# Side-chain replacements in a nanobody against a CARD protein

The target was a CARD domain-containing protein from Hyloidea, possibly just one domain of it.

Target sequence: MADKLEDIRPELVKCCSEALILELLDDLRRQKILSKLEVESITQASTLRAEKCRQLINTVIGKGNYSCNVLLQKIREKDPALSENLGLTV

Starting nanobody: QVQLQESGGGLVQAGGSLRLSCAASGRTFSISRMGWFRKAPGKEREFVAAIRASDGSTYYADSVKGRFAFSRDNAKNTVYLQMNSLKPEDTAVYYCVALVRNEDGSGDVDDEEYWGQGTQVTVSS

The two are predicted to dock like this:
Amino acid sequence: MADKLEDIRPELVKCCSEALILELLDDLRRQKILSKLEVESITQASTLRAEKCRQLINTVIGKGNYSCNVLLQKIREKDPALSENLGLTV
Amino acid sequence: QVQLQESGGGLVQAGGSLRLSCAASGRTFSISRMGWFRKAPGKEREFVAAIRASDGSTYYADSVKGRFAFSRDNAKNTVYLQMNSLKPEDTAVYYCVALVRNEDGSGDVDDEEYWGQGTQVTVSS
């Protein structure tokens, strides 16, 4: 699933709203996929939505396939229209 | 466990430079990320910079981009923060932090945080 996330990264970065990024960060923090420090680094490093999205994706890829699957599932749950455009729907 | 020791802080005039060092010891092969945070009196702690161990990529808070440069020496398990064009607003205690990947066999990935004791940076006007 890291391969899938890498494949869709350019389009996800282009299309993922700041509201969606913040919801994903909250959920991934709650599930302990991301540490509090990782969430802070993603939100504080740049004001640019696209850079926050890149850093979110890159951080999750670095955590392995389980974490990537969780991120992809959360995207399907939170933004079904984006998920369909990215080919993530079953 | 991982122990972190910061050094290189001090007093410097605005416009000046300092280089902070953070030496890691212990189970350093498990470190997934290292970074710097800072805490000024009366303020919440603030992210400064980080480096990802897996690919060596660095990233910075917008407030320090172009002025600070983060680097590492893997042979010495040491990271550096080169701080240039320092401003009074950079005055803070700077903390090195390390995230150690903690896999418990179920796929749960909750990195442990290790902090140094901090080093004071004071920038006078």

The site was mostly helical, covering much of target S35 to T47 along with target E51, Q55, N58, T59, G62 and K63. Numbering is sequential along each chain rather than by an antibody scheme, and residues are the nanobody's unless marked as the target's. All structures and outcomes here were computed, not measured, so real binding may differ.

## 1. R33D, R52T, D108R, D111G

These replacements reversed charges in CDR1 (R33D) and CDR3 (D108R) and removed them in CDR2 (R52T) and CDR3 (D111G). The starting nanobody had no reliable pose from which to read contacts. The mutant was predicted to bind less avidly than the start. It could not be placed reliably either, so the loss had no structural explanation.

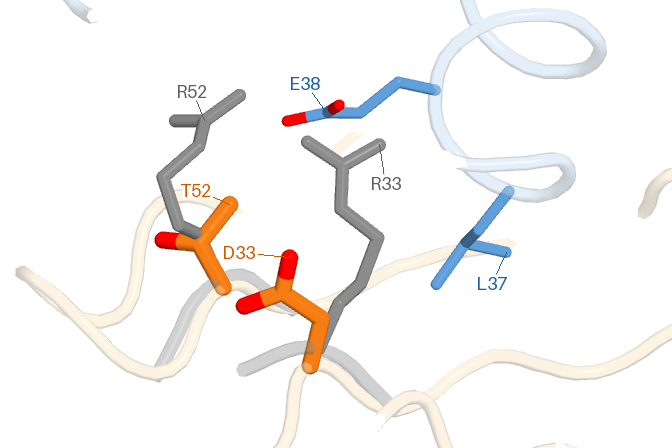
R33D and R52T near target L37 and E38, with the old binder laid onto the new pose, old side chains in gray, new ones in orange and target residues in blue. Each close-up shows one of several predicted models, with close polar atoms joined by dashes; the description keeps to bonds found in a majority of the models.

## 2. A53W

Again from the unplaced start, a small CDR2 alanine became a bulky tryptophan. As a result of A53W, predicted affinity increased, making this the best design so far. The nanobody now had a readable pose, yet W53 made no consistent target contact. It may have helped indirectly by shaping the loop.

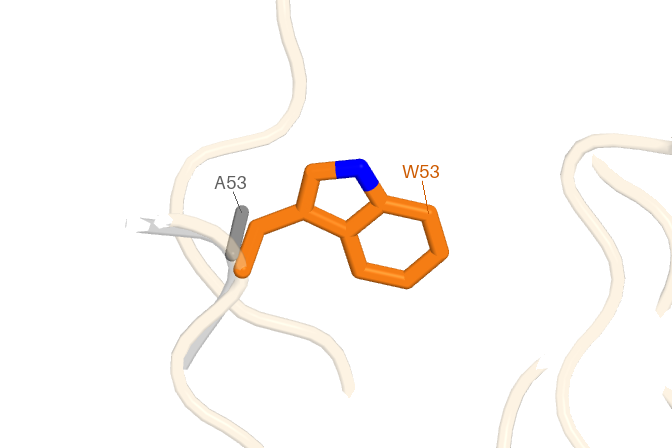
A53W, with the old binder laid onto the new pose and no target residue near enough to draw.

## 3. S57L

S57 in CDR2, which had no lasting contact with the target, became leucine. My read on S57L from the prediction: probably no real difference, and it was not kept. L57 did not engage the target either, and new packing of Y59 against target S41 brought no evident benefit.

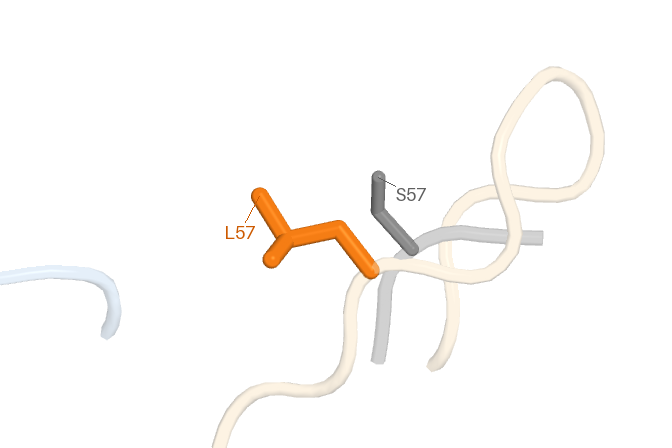
S57L, with no target residue near enough to draw.

## 4. R33I

R33 in CDR1 lay against target L37 and was replaced with a shorter, nonpolar isoleucine. The R33I variant was one to drop, with weaker predicted binding. The pose became uncertain, suggesting that this arrangement relied on arginine's reach or charge.

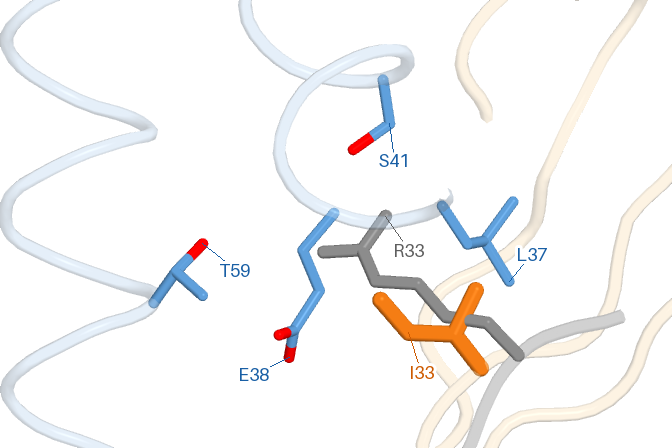
R33I beside target L37, E38, S41 and T59.

## 5. F29S, N102Y, V109I

F29 in CDR1 and N102 in CDR3 had no stable target contacts. V109 in CDR3 rested on target K63, and their backbones shared a hydrogen bond. The mutant was expected to bind less avidly than the best design so far. No dependable pose remained. The larger isoleucine may have disturbed that pairing, but either other replacement could have altered a loop.

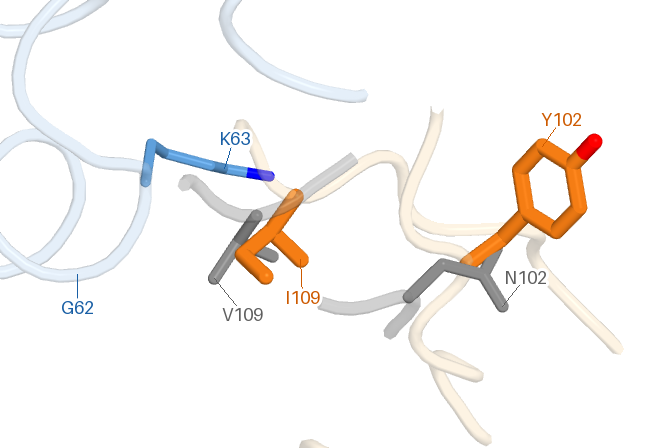
V109I and N102Y with target G62 and K63.

## 6. V97W, D108S, E113P

In CDR3, V97 grazed target L37 and D108 hydrogen-bonded to the backbone of target N65. E113 hydrogen-bonded to target S35 and the backbone of target K36 and L37. With these replacements, predicted affinity fell sharply, and the nanobody could no longer be placed with confidence. Proline cannot reproduce glutamate's hydrogen bonds and tryptophan needs far more room than valine, so both were plausible causes.

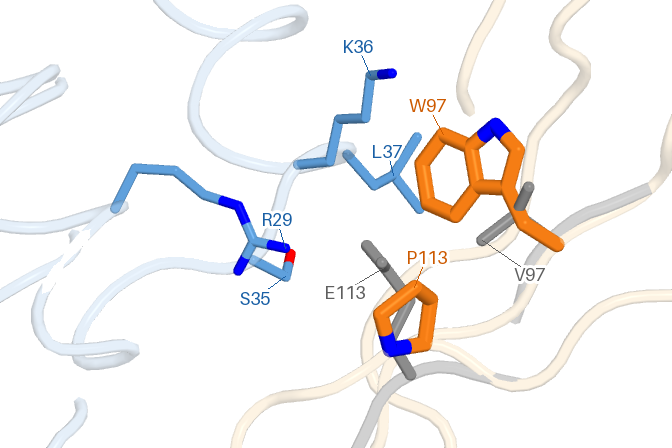
E113P and V97W with target R29, S35, K36 and L37, the variant laid onto the earlier design's pose.

## 7. L99E

L99 in CDR3 sat against target S35 and E38, and the replacement gave it a negative charge. My read on L99E from the model: probably a large loss in affinity. No trustworthy pose emerged. With the surrounding residues unchanged, the new carboxylate may have been held too close to that of target E38.

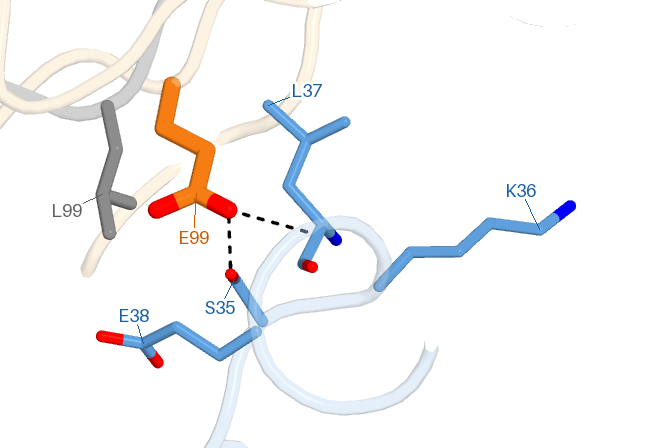
L99E beside target S35, K36, L37 and E38.

## 8. L99H, D108R, D111P

In CDR3, L99 touched target S35 and E38, and D108 bonded to the backbone of target N65. D111 formed a salt bridge with target K63 while lying near the like-charged target E38. This variant was a drop, modelled to bind far worse. Its pose was unresolved, so lost packing, the lost salt bridge and the charge reversal all remained possible explanations.

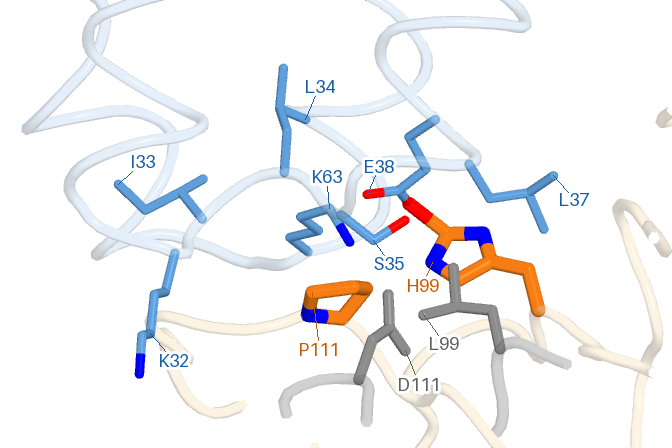
L99H and D111P with target K32, I33, L34, S35, L37, E38 and K63.

## 9. R33S, L99I, D108T

This design shortened R33, which leaned on target L37, and moved the branch point of L99 beside target S35 and E38. It also neutralized D108, the partner of target N65's backbone. The mutant was predicted to bind less avidly than the best design so far, still the A53W design. Its placement was uncertain. The loss resembled design 4, though the arginine's share was not isolated here.

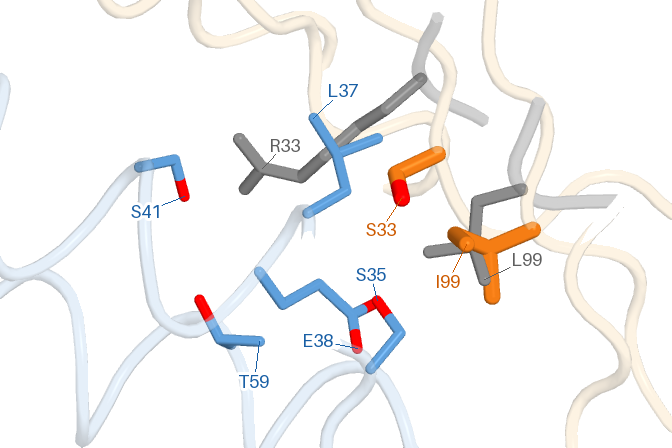
L99I and R33S with target S35, L37, E38, S41 and T59.

## 10. M34S, R52Q, S57L, D111E

M34 in CDR1 only brushed target L37. In CDR2, R52 grazed target Q55 and S57 had no regular partner, while D111 in CDR3 paired with target K63. As a result of these replacements, computed affinity increased, and this became the best design so far.

Q52 hydrogen-bonded to the backbone of target N58, and L57 packed against the same residue. E111 kept the salt bridge and stayed near target E38. Elsewhere, R33 gained hydrogen bonds to target S41 and Q55, and framework R45 formed a salt bridge with target E40. Packing was lost between F47 and target E40, Y59 and target A45, and V109 and target K63.

Closer CDR2 engagement may explain the gain. S57L alone had been neutral, so any benefit from it apparently depended on the accompanying replacements.

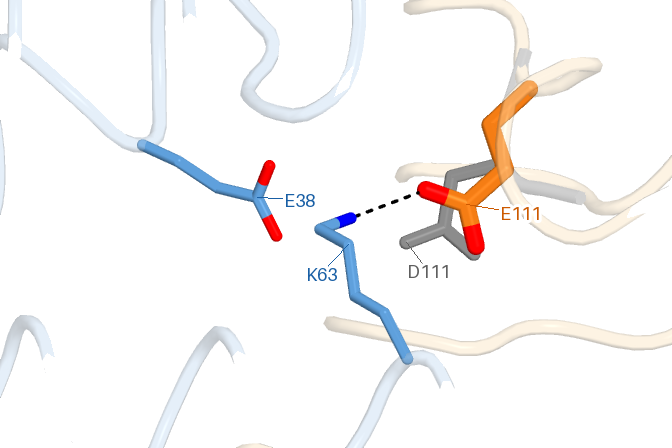
D111E with target E38 and K63.

## 11. R33N, L99Y, E111D

R33 now lay on target E38 and hydrogen-bonded to target S41, Q55 and T59. L99 rested against target S35, L37 and E38, and E111 paired with target K63. My read on this prediction: probably a large loss in affinity.

The pose shifted. N33 hydrogen-bonded to target S35 and E38 and touched target L37, Y99 lay against target K36 and L37, and D111 had no steady partner. Despite some new packing, such as A50 on target L37, Q52 lost its bond to target N58, and framework contacts with target E40 and Q44 disappeared. The new contacts apparently did not repay those losses.

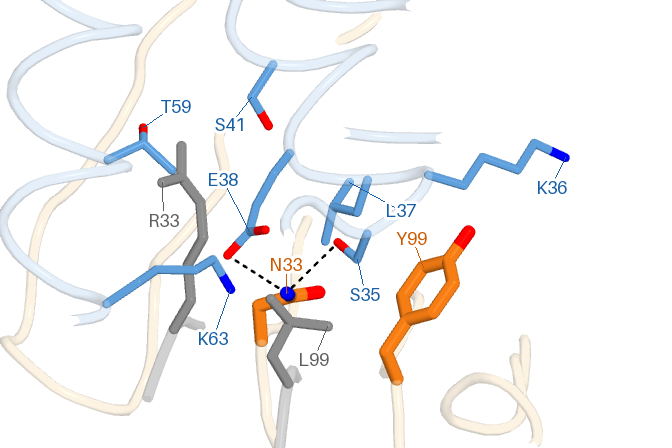
R33N and L99Y with target S35, K36, L37, E38, S41, T59 and K63.

## 12. R33I

Isoleucine was tried alone again, now replacing an arginine that touched target E38 and bonded to target S41, Q55 and T59. The R33I variant was dropped, with far weaker predicted binding. I33 kept only the packing on target E38, and E113 lost its bond to the backbone of target K36. In this pose, nothing seemed to compensate for arginine's hydrogen bonds.

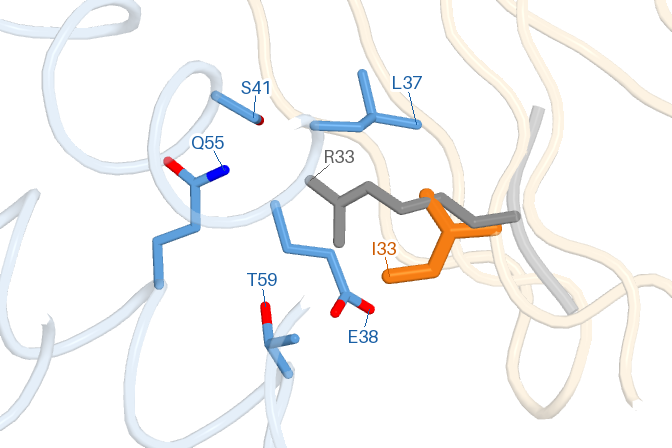
R33I with target L37, E38, S41, Q55 and T59.

## 13. R33K, L99A, V109P

This design kept the charge of R33, with its bonds to target S41, Q55 and T59 at stake, and trimmed L99 beside target S35, L37 and E38. V109, by now without a stable contact, became proline. The mutant was expected to bind less avidly than the best design so far.

K33 bonded to target Q55 and T59 but not S41, A99 touched only target E38, and P109 skimmed target K32 and I33. E113 gained a bond to target S35, but L57 left target N58 and framework D62 lost its backbone bond with target A45. Thinner packing and lysine's more limited hydrogen bonding may both have contributed.

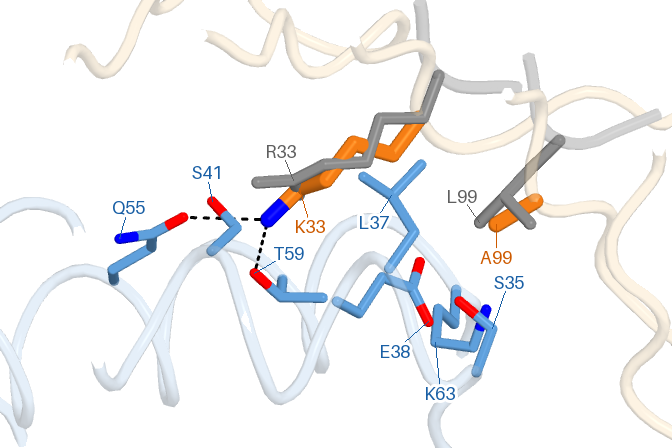
R33K and L99A with target S35, L37, E38, S41, Q55, T59 and K63.

## 14. Q52P, L99F, E111I

Q52 bonded to the backbone of target N58, L99 sat against target S35, L37 and E38, and E111 paired with target K63. With these replacements, modelled affinity decreased steeply, and no credible pose remained. Proline and isoleucine could not supply the old polar interactions, and phenylalanine may have fitted poorly, but the effects could not be separated.

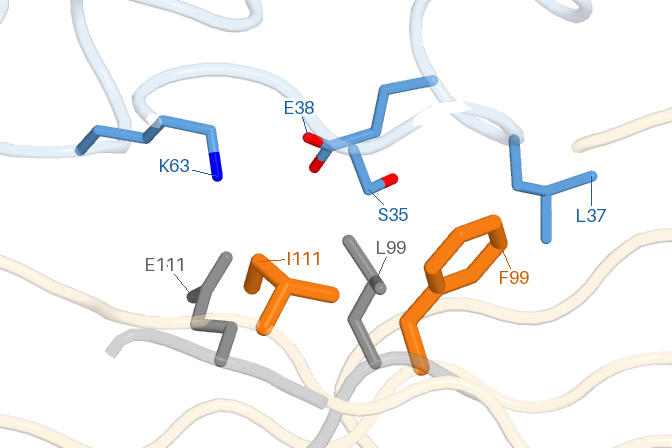
L99F and E111I with target S35, L37, E38 and K63.

## 15. R33A, D55T, Y59R, V97G

R33 held its network with target S41, Q55 and T59, and V97 rested on target L37. In CDR2, D55 brushed target N58, while Y59 hydrogen-bonded to it and lay against target Q55. My read on the computed result: probably a large loss in affinity.

R59 took over the bonds to target S41, Q55 and T59, but A33, T55 and G97 only grazed target E38, G62 and L37, respectively. Q52 switched from the backbone of target N58 to that of T59, and S54 bonded to the backbone of target G62. Rebuilding the network from another position was apparently not enough, perhaps because packing was lost too.

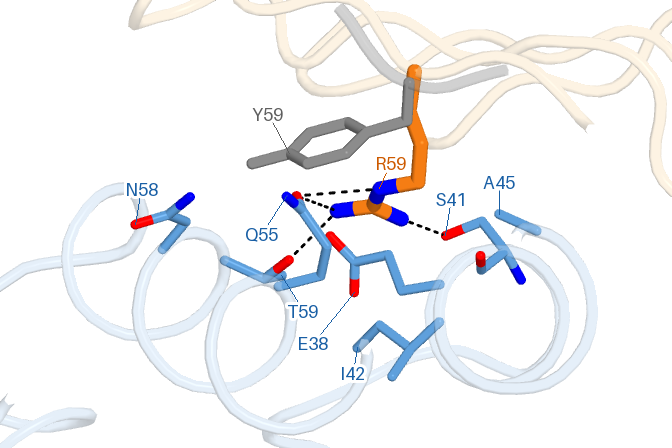
Y59R with target E38, S41, I42, A45, Q55, N58 and T59.

## 16. S32N, R33I, L99E

S32 in CDR1 had no persistent contact. R33 lay on target E38 and bonded to target S41, Q55 and T59, and L99 touched target S35, L37 and E38. This variant was a keeper, predicted to bind far better than the best design so far.

The pose shifted. N32 and Q52 hydrogen-bonded to target E38, I33 packed against target L37 and E38, and L57 reached target T59. E99 lay against target L37 and hydrogen-bonded to its backbone and to target S35. F37 and R45 lost their contacts with target E40, and F47 lost its backbone bond to target Q44.

R33I alone had been very costly in the same background, as had L99E in an earlier one. The shift plausibly gave glutamate hydrogen-bond donors and isoleucine a nonpolar partner, while neutral amides satisfied target E38. S32N was never tried alone, so the credit belongs to the combination.

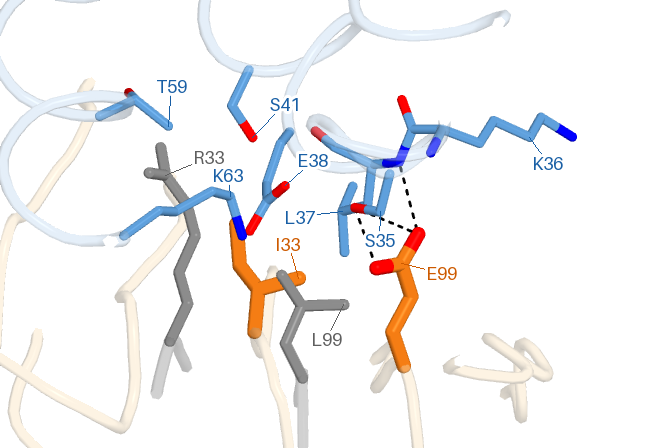
R33I and L99E with target S35, K36, L37, E38, S41, T59 and K63.

## What this target wants

Design 16 was the overall best, with a confidently modelled interface and far better predicted binding than the start. It carried S32N, R33I, M34S, R52Q, A53W, S57L, L99E and D111E.

Final sequence: QVQLQESGGGLVQAGGSLRLSCAASGRTFSINISGWFRKAPGKEREFVAAIQWSDGLTYYADSVKGRFAFSRDNAKNTVYLQMNSLKPEDTAVYYCVAEVRNEDGSGDVDEEEYWGQGTQVTVSS

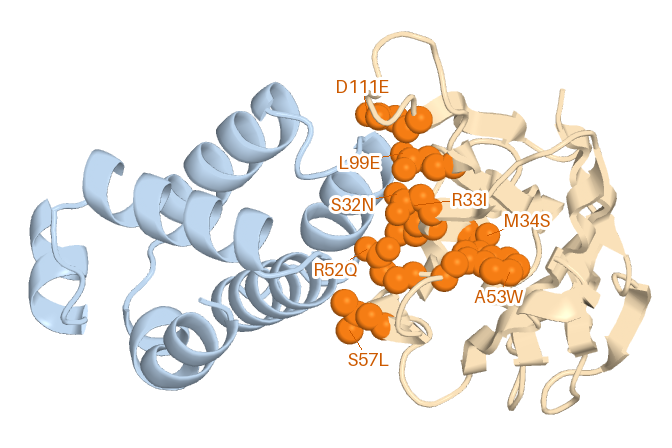
The final complex, with the target in pale blue, the binder in pale orange and side chains that differ from the start as orange spheres.

The predictions favored nonpolar side chains around target L37, supplied by I33, F37 and V97. They also favored neutral amides at positions 32 and 52 for target E38, and a hydrogen-bond acceptor at 99 for target S35 and the nearby backbone. L57, the T58 backbone and aromatic Y59 covered target Q55, N58 and T59. In the framework, aromatic F47 lay across target S41, Q44 and A45, and polar D62 bonded to target A45, S46 and T47. Tryptophan at 53 was favored even without a steady contact.

The predictions argued against introducing I33 or E99 alone, since they paid off only together with N32. Every other design that replaced R33 or L99 lost ground. So did every design that added a loop proline, although those always carried other replacements. Further acidic residues near target E38 and E40 would call for caution, as E113 already sat close to target E40 in the final model.